The target is an FeS cluster biogenesis domain-containing protein, or possibly one domain of it.

Target sequence: MTAPEKVTGVELTEAAQQKASALLAQEGRDDLSLRIAVQPGGCAGLRYQLFFDDRSLDGDLVDEYEGVNLVVDRMSSPYLMGAKIDFADTIESQGFTIDNPNATGSCACGDSFS

Starting minibinder sequence: SNYDFGKNANEILIAGIMYLHEADSAEEVEERYEEAREAFEEAIEAADEDSEEGKQLRKNFAIFEYAYEEFKEIKAEEEAQ

Computed backbone of the complex, before any changes:
């Protein structure tokens, strides 16, 4: 094993890893990570944001995957323990999804990445 | 307090974390922690220790303690500016 242990408490599925890595490769930048953030509000009482980010904030938790790093900030981390980021890729539907077992339901929070 | 922490392990965790998040100072985070901790401890005490709910409550309490330490530290850092 050559990668650090997962410390964010968030799982990035293989499908999500492959999609995020492909998007980053298209950008041609090596300074971006995949960030998930959460705050009170929105559907089911939590609002998720999933985006590529070039910032490194004090206390960020980082999990390294092949081709993409997952980053979670200190305020968001407690909300996301055990959450899973997946990617749906069907003819009729494409997008990142977030399944947080700590919330009463899943909210469609995989907004588009441009 | 009149805050509703909910009934099950996951409801208490999210409500507890949100309650801490809404605090305006490190001192308030600490005061709110004591209220939410009581809700957790009552639920843990009521649950069968070997049940899945009891095990989840104790795991969730550890997550809640982590949230408390982080939010208190963040608020204290903001106050020190």

Every structure and binding change described here is a computational prediction, not an experimental observation.

Ile17Val/Tyr66Phe, compared with the starting design, is predicted to reduce affinity sharply. In the parent, Ile17 on the binder's first helix lies against the target's Pro78 and Tyr79, while Tyr66 on the third helix hydrogen-bonds to the target's Ser77 and rests on its Pro78 and Met81. The mutant has no reliable bound pose. Valine shortens one side chain and phenylalanine removes the other's hydroxyl, so either could be responsible.

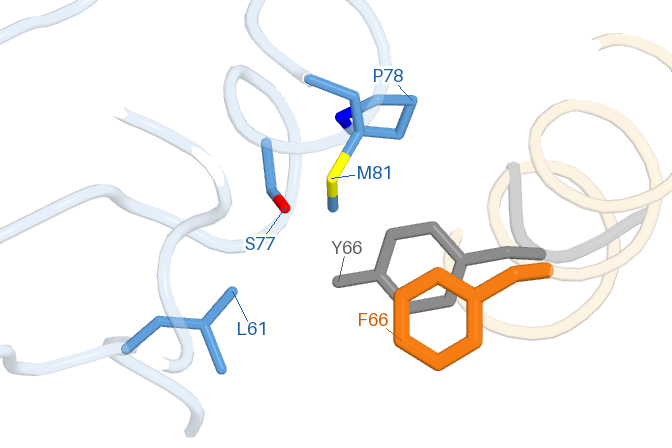
Tyr66Phe overlaid on the parent's pose near Leu61, Ser77, Pro78 and Met81, with the old side chain gray, the new one orange and target residues blue. Here and below, any dashes link polar atoms that lie close in one sampled model; a bond that most other predictions lack is treated as absent in the text.

Ala67Ser brings a large predicted loss of affinity. The alanine's methyl group sits against the target's Pro78, and with serine the binder cannot be placed with confidence. I suspect a hydroxyl is costly to bury against a proline ring, which offers it no hydrogen bond.

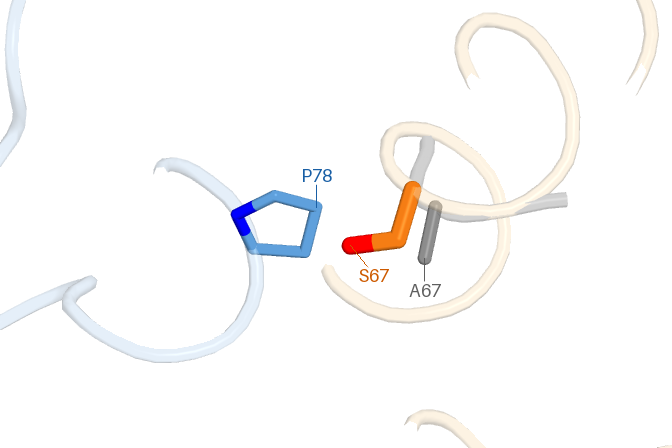
Ala67Ser overlaid on the parent's pose, beside the target's Pro78.

Against the target, Ile63Asp/Tyr66Leu/Phe71Ile/Glu73Gln performs far worse than the parent in the prediction. All these positions are on the third helix, where Ile63 touches the target's Met81, Tyr66 its Ser77, Pro78 and Met81, Phe71 its Met75 and Pro78, and Glu73 forms a salt bridge with its Arg74. No convincing complex remains. Removing aromatic rings and putting a charge beside a methionine could both hurt, but the effects cannot be separated.

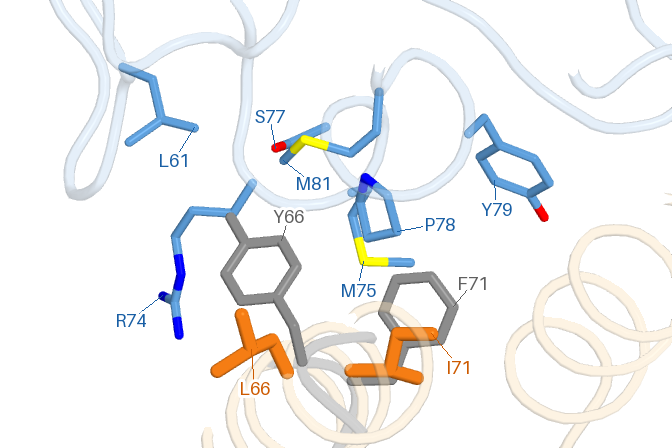
Tyr66Leu and Phe71Ile overlaid on the parent's pose, with target residues including Met75, Ser77, Pro78 and Met81.

My read on Leu13Phe is a steep drop in predicted affinity. Leu13, on the first helix, leans on Asn102 in a target loop, and the mutant's docking is uncertain. A larger, stiffer ring may simply not fit there.

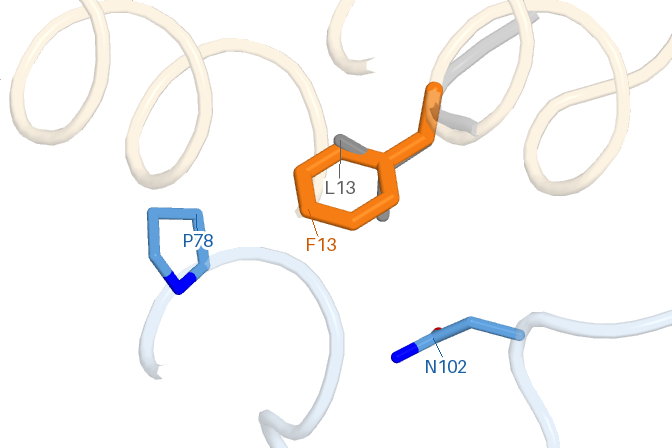
Leu13Phe overlaid on the parent's pose, near the target's Pro78 and Asn102.

With Ile14Met, the binder is modelled to hold the target more tightly. Isoleucine at this first-helix position reaches only the target's Asn102, whereas methionine keeps that contact and adds Leu46 and Tyr79. Its longer, unbranched chain can plausibly thread into a hydrophobic patch beyond isoleucine's reach. This mutant becomes the parent.

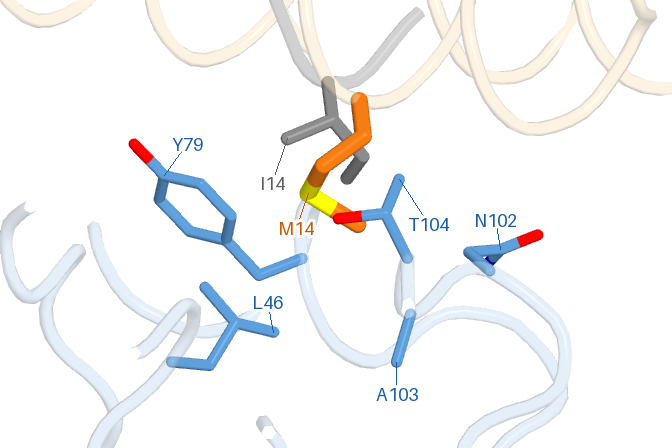
Ile14Met with the target's Leu46, Tyr79, Asn102, Ala103 and Thr104.

Gln56Arg is expected to improve binding. Neither side chain at this third-helix position makes a lasting contact with the target. The binder's Met18 does pick up the target's Gly45, but the contacts give no direct explanation for the gain. Arg56 is carried forward alongside Met14.

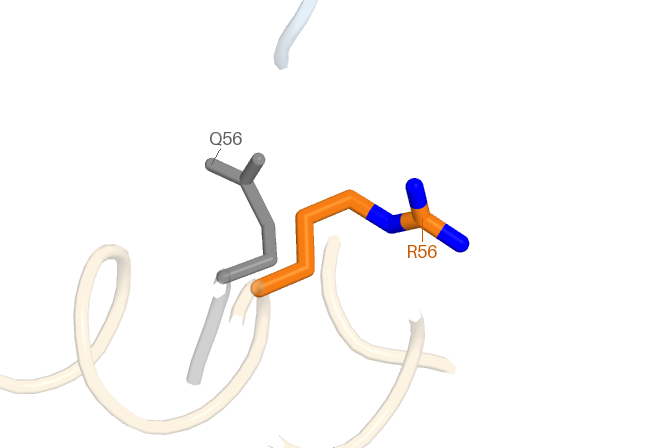
Gln56Arg, with no target residue near enough to be drawn.

Lys59Arg is predicted to weaken affinity greatly relative to the parent. Lys59, also on the third helix, has no persistent partner on the target, yet the mutant yields no trustworthy pose. The charge is unchanged, and the contacts leave the result unexplained.

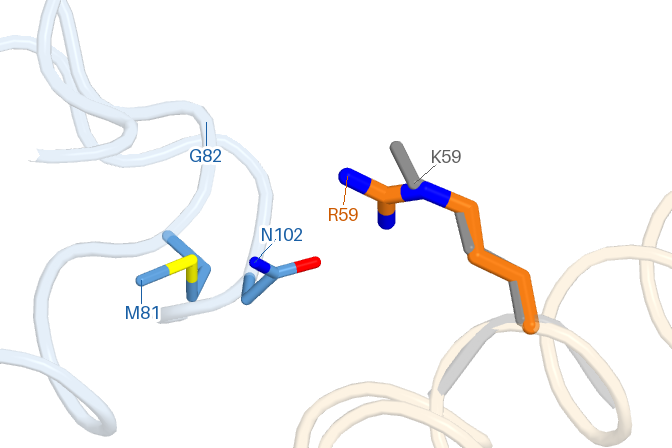
Lys59Arg overlaid on the parent's pose, near the target's Met81, Gly82 and Asn102.

Ile63Val gives a large loss in predicted affinity. Valine still touches the target's Met81, as isoleucine does, so no lost contact accounts for it. Being a carbon shorter, it may fill the space less snugly, but that is a guess.

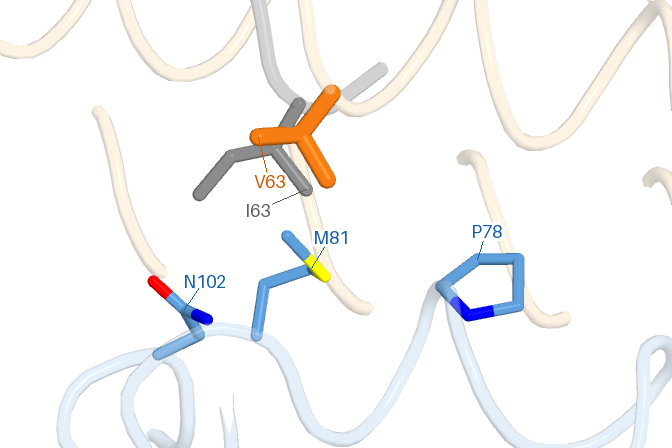
Ile63Val with the target's Pro78, Met81 and Asn102.

The Tyr66Thr mutant is computed to perform much worse than the parent. No dependable pose replaces the one in which tyrosine hydrogen-bonds to the target's Ser77 and covers its Pro78 and Met81. Threonine has a hydroxyl too, but probably lacks the reach to deliver it, and has no ring to lay across that surface.

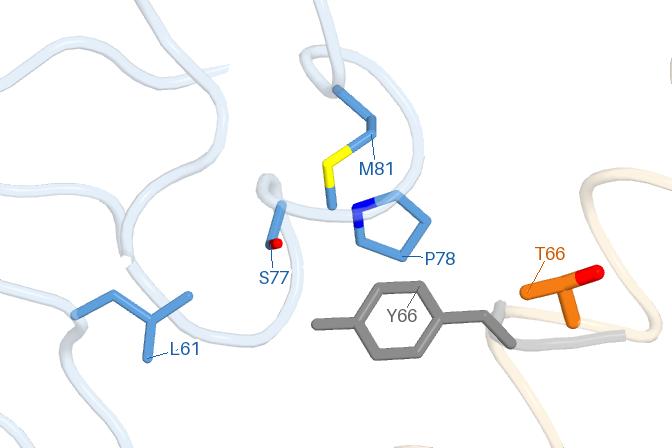
Tyr66Thr with the target's Leu61, Ser77, Pro78 and Met81.

I read Asn10Thr as a loss in predicted affinity. Asn10, on the first helix, hydrogen-bonds to the backbone of the target's Pro101 and touches its Asn102 and Thr104. Threonine retains only the Asn102 contact, which suggests that the longer amide is needed to reach the loop's backbone.

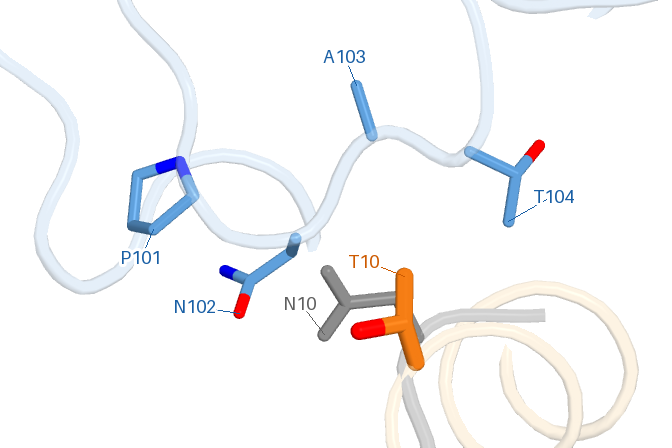
Asn10Thr beside the target's Pro101, Asn102, Ala103 and Thr104.

With Glu70Arg/Glu73Leu/Ile74Ser/Glu77Asn, modelled binding is far looser. In the parent, these glutamates of the third helix form salt bridges with the target's Arg74, while the binder's Ile74 lies against that arginine and Met75. The mutant finds no well-defined pose. Stripping the acids, facing arginine with arginine and losing a hydrophobic side chain are all plausible causes, and none is isolated.

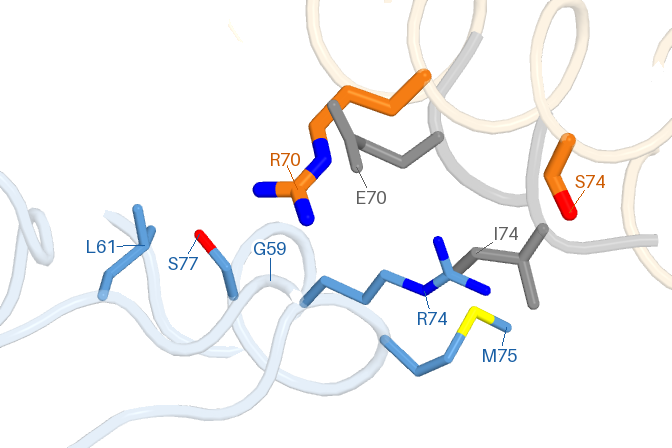
Glu70Arg and Ile74Ser, with target residues including Arg74, Met75 and Ser77.

Asn60Met is expected to impair binding severely. Asn60, on the third helix, only grazes the target's Asn102, and with methionine the complex is no longer modelled reliably. A longer, nonpolar chain might crowd the loop, though so faint a contact explains little.

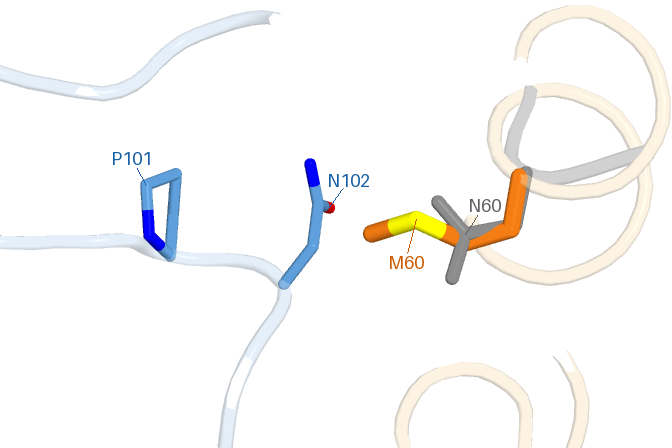
Asn60Met overlaid on the parent's pose, near the target's Pro101 and Asn102.

Lys59Arg/Glu70Val is predicted to enhance affinity over the parent. Arg59 hydrogen-bonds to the target's Asn102, where lysine had no steady partner, and Val70 trades the salt bridge to the target's Arg74 for contact with its Pro78. Meanwhile the binder's Met18 and Phe71 lose touch with the target's Leu46 and Pro78, respectively. Lys59Arg alone fared very badly in this same parent, so Val70 changes its outcome, perhaps by seating the helix where the arginine can reach the loop. Valine is never tested alone, and both mutations are carried forward.

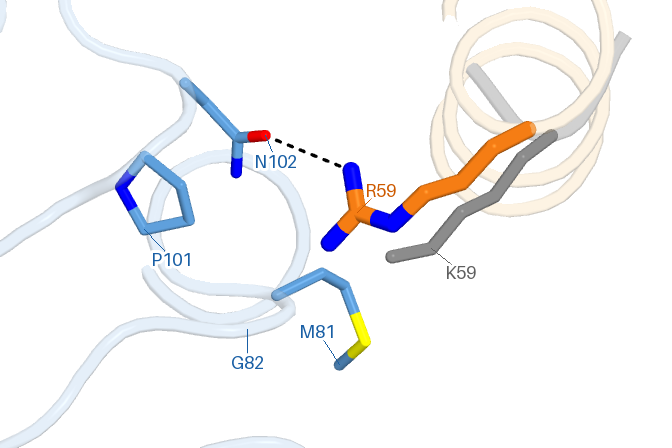
Lys59Arg with the target's Met81, Gly82, Pro101 and Asn102.

Leu13Glu carries a heavy predicted loss of affinity. Glutamate scarcely brushes the target's Asn102, on which leucine rested, and the binder shifts. Its Asn10 gains a hydrogen bond to the target's Thr104 and its Phe71 regains Pro78, while its Glu11 leaves Thr104. Taken with the phenylalanine result, this suggests that position 13 needs both leucine's size and its nonpolar character.

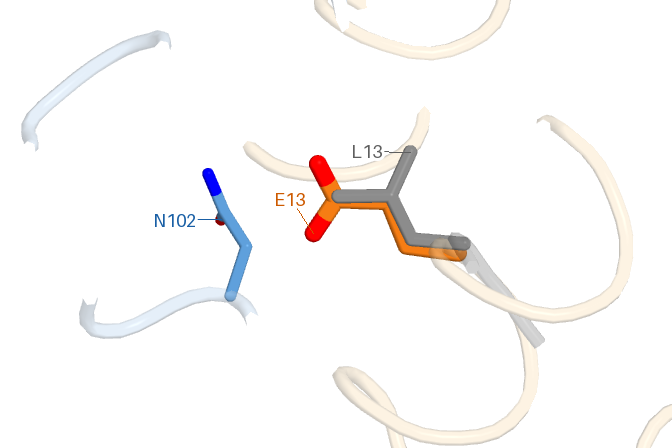
Leu13Glu beside the target's Asn102.

Ile17Leu/Ala46Gly/Phe64Leu/Ala76Leu performs better than the parent in the prediction. Leu17 meets the target's Pro78 and Tyr79 just as isoleucine did, while position 46 on the second helix and positions 64 and 76 on the third have no lasting target contact before or after. The binder's Asn10 gains the target's Thr104, its Ile63 gains Pro78, and its Val70 moves from Pro78 to Arg74. The helices may be settling differently, but no single mutation can be credited. The whole set passes into the parent.

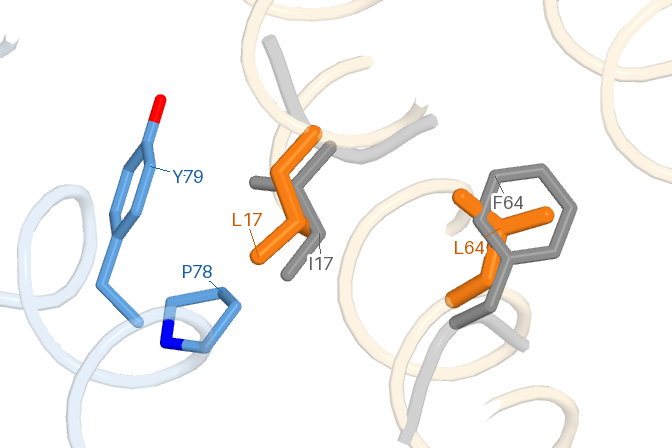
Ile17Leu and Phe64Leu, with the target's Pro78 and Tyr79.

My read on Phe71Tyr is no real difference in predicted affinity. The ring lies on the target's Met75 and Pro78 in both parent and mutant, and the new hydroxyl hydrogen-bonds to the Met75 backbone. That bond may only repay the cost of taking the hydroxyl out of water. The parent keeps phenylalanine.

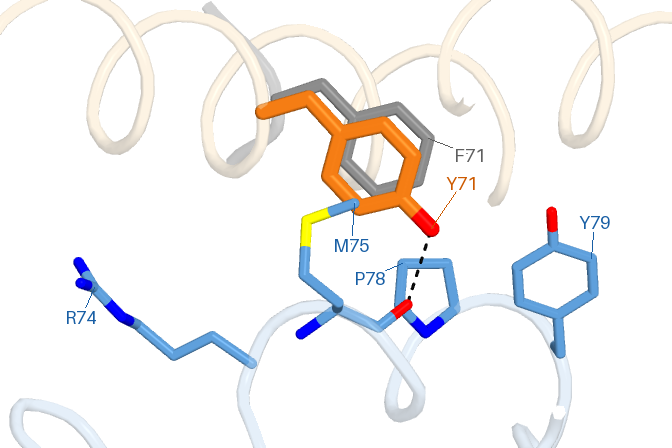
Phe71Tyr with the target's Arg74, Met75, Pro78 and Tyr79.

With Arg56Lys, the binder is modelled to hold the target about as tightly as the parent does. Both side chains only skim the target's Pro101, and both are long and positive, which may make them interchangeable at the rim of the interface. Arg56 stays.

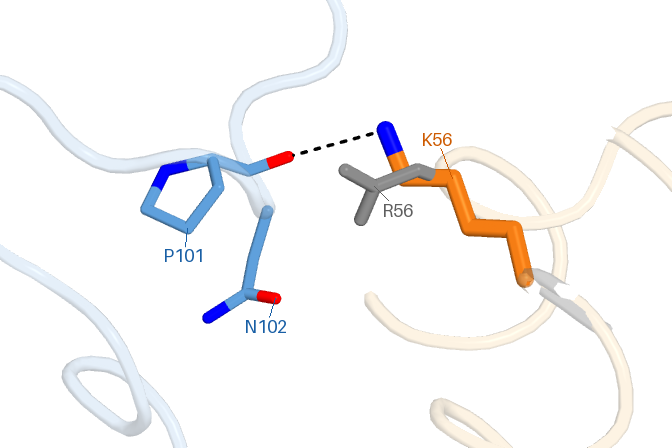
Arg56Lys near the target's Pro101 and Asn102.

Phe71Met is expected to impair binding. Methionine keeps the contact with the target's Met75 but loses Pro78. Since tyrosine is tolerated, I infer that a flat aromatic ring covers this surface better than a flexible chain.

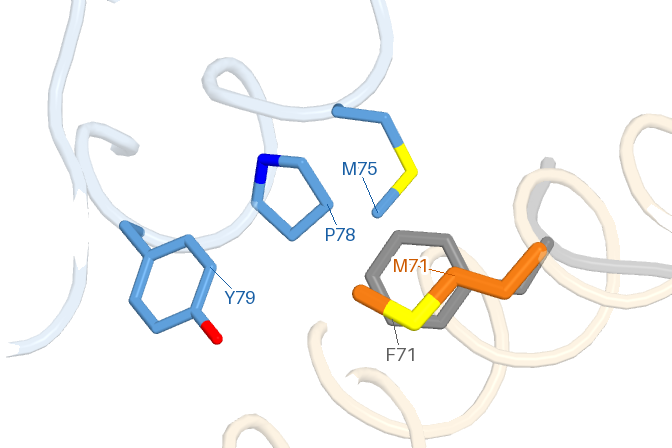
Phe71Met with the target's Met75, Pro78 and Tyr79.

The best design is therefore Asn10-retaining Ile14Met/Ile17Leu/Ala46Gly/Gln56Arg/Lys59Arg/Phe64Leu/Glu70Val/Ala76Leu. It is predicted to bind far better than the starting design, through a confidently modelled interface.

Final sequence: SNYDFGKNANEILMAGLMYLHEADSAEEVEERYEEAREAFEEAIEGADEDSEEGKRLRRNFAILEYAYEVFKEIKLEEEAQ

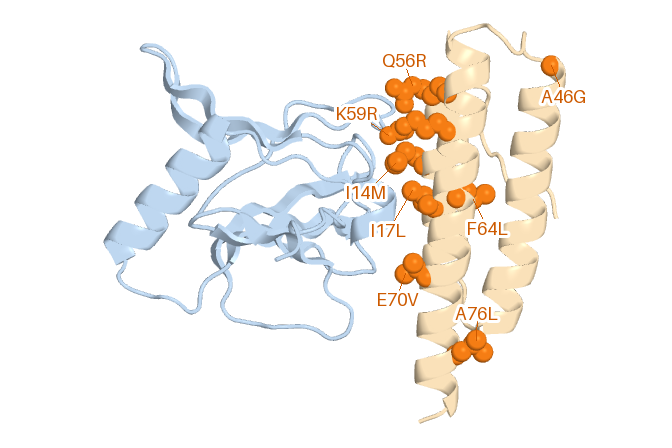
The final complex, with the target pale blue, the binder pale orange and the side chains that differ from the start as orange spheres.

The predictions favor close, largely nonpolar cover of the target's short helix from Ser77 to Tyr79 and the flanking Met75 and Met81. On the binder, that means leucine or isoleucine at 17, isoleucine at 63, tyrosine at 66 to reach Ser77, alanine at 67 and an aromatic ring at 71. A long, flexible methionine at 14 extends this cover to the target's Leu46. The binder's Met18 and His21 sit against the target's Pro40, with His21 also hydrogen-bonding to Tyr79, though neither is varied.

At the target's loop from Pro101 to Thr104, the predictions favor asparagine at binder position 10 for backbone hydrogen bonds and leucine at 13. Arginine at 59 bonds to the target's Asn102 and Met81 backbone in the final model, but is favored only in the company of Val70. The target's Arg74 keeps a salt bridge to the binder's Glu77 and contacts its Val70 and Ile74, so not every starting salt bridge is needed.

The changes to avoid, by these predictions, are extra bulk or charge at binder position 13, threonine at 10 or 66, methionine at 60 or 71, valine at 63, serine at 67, and wholesale replacement of the residues facing the target's Arg74.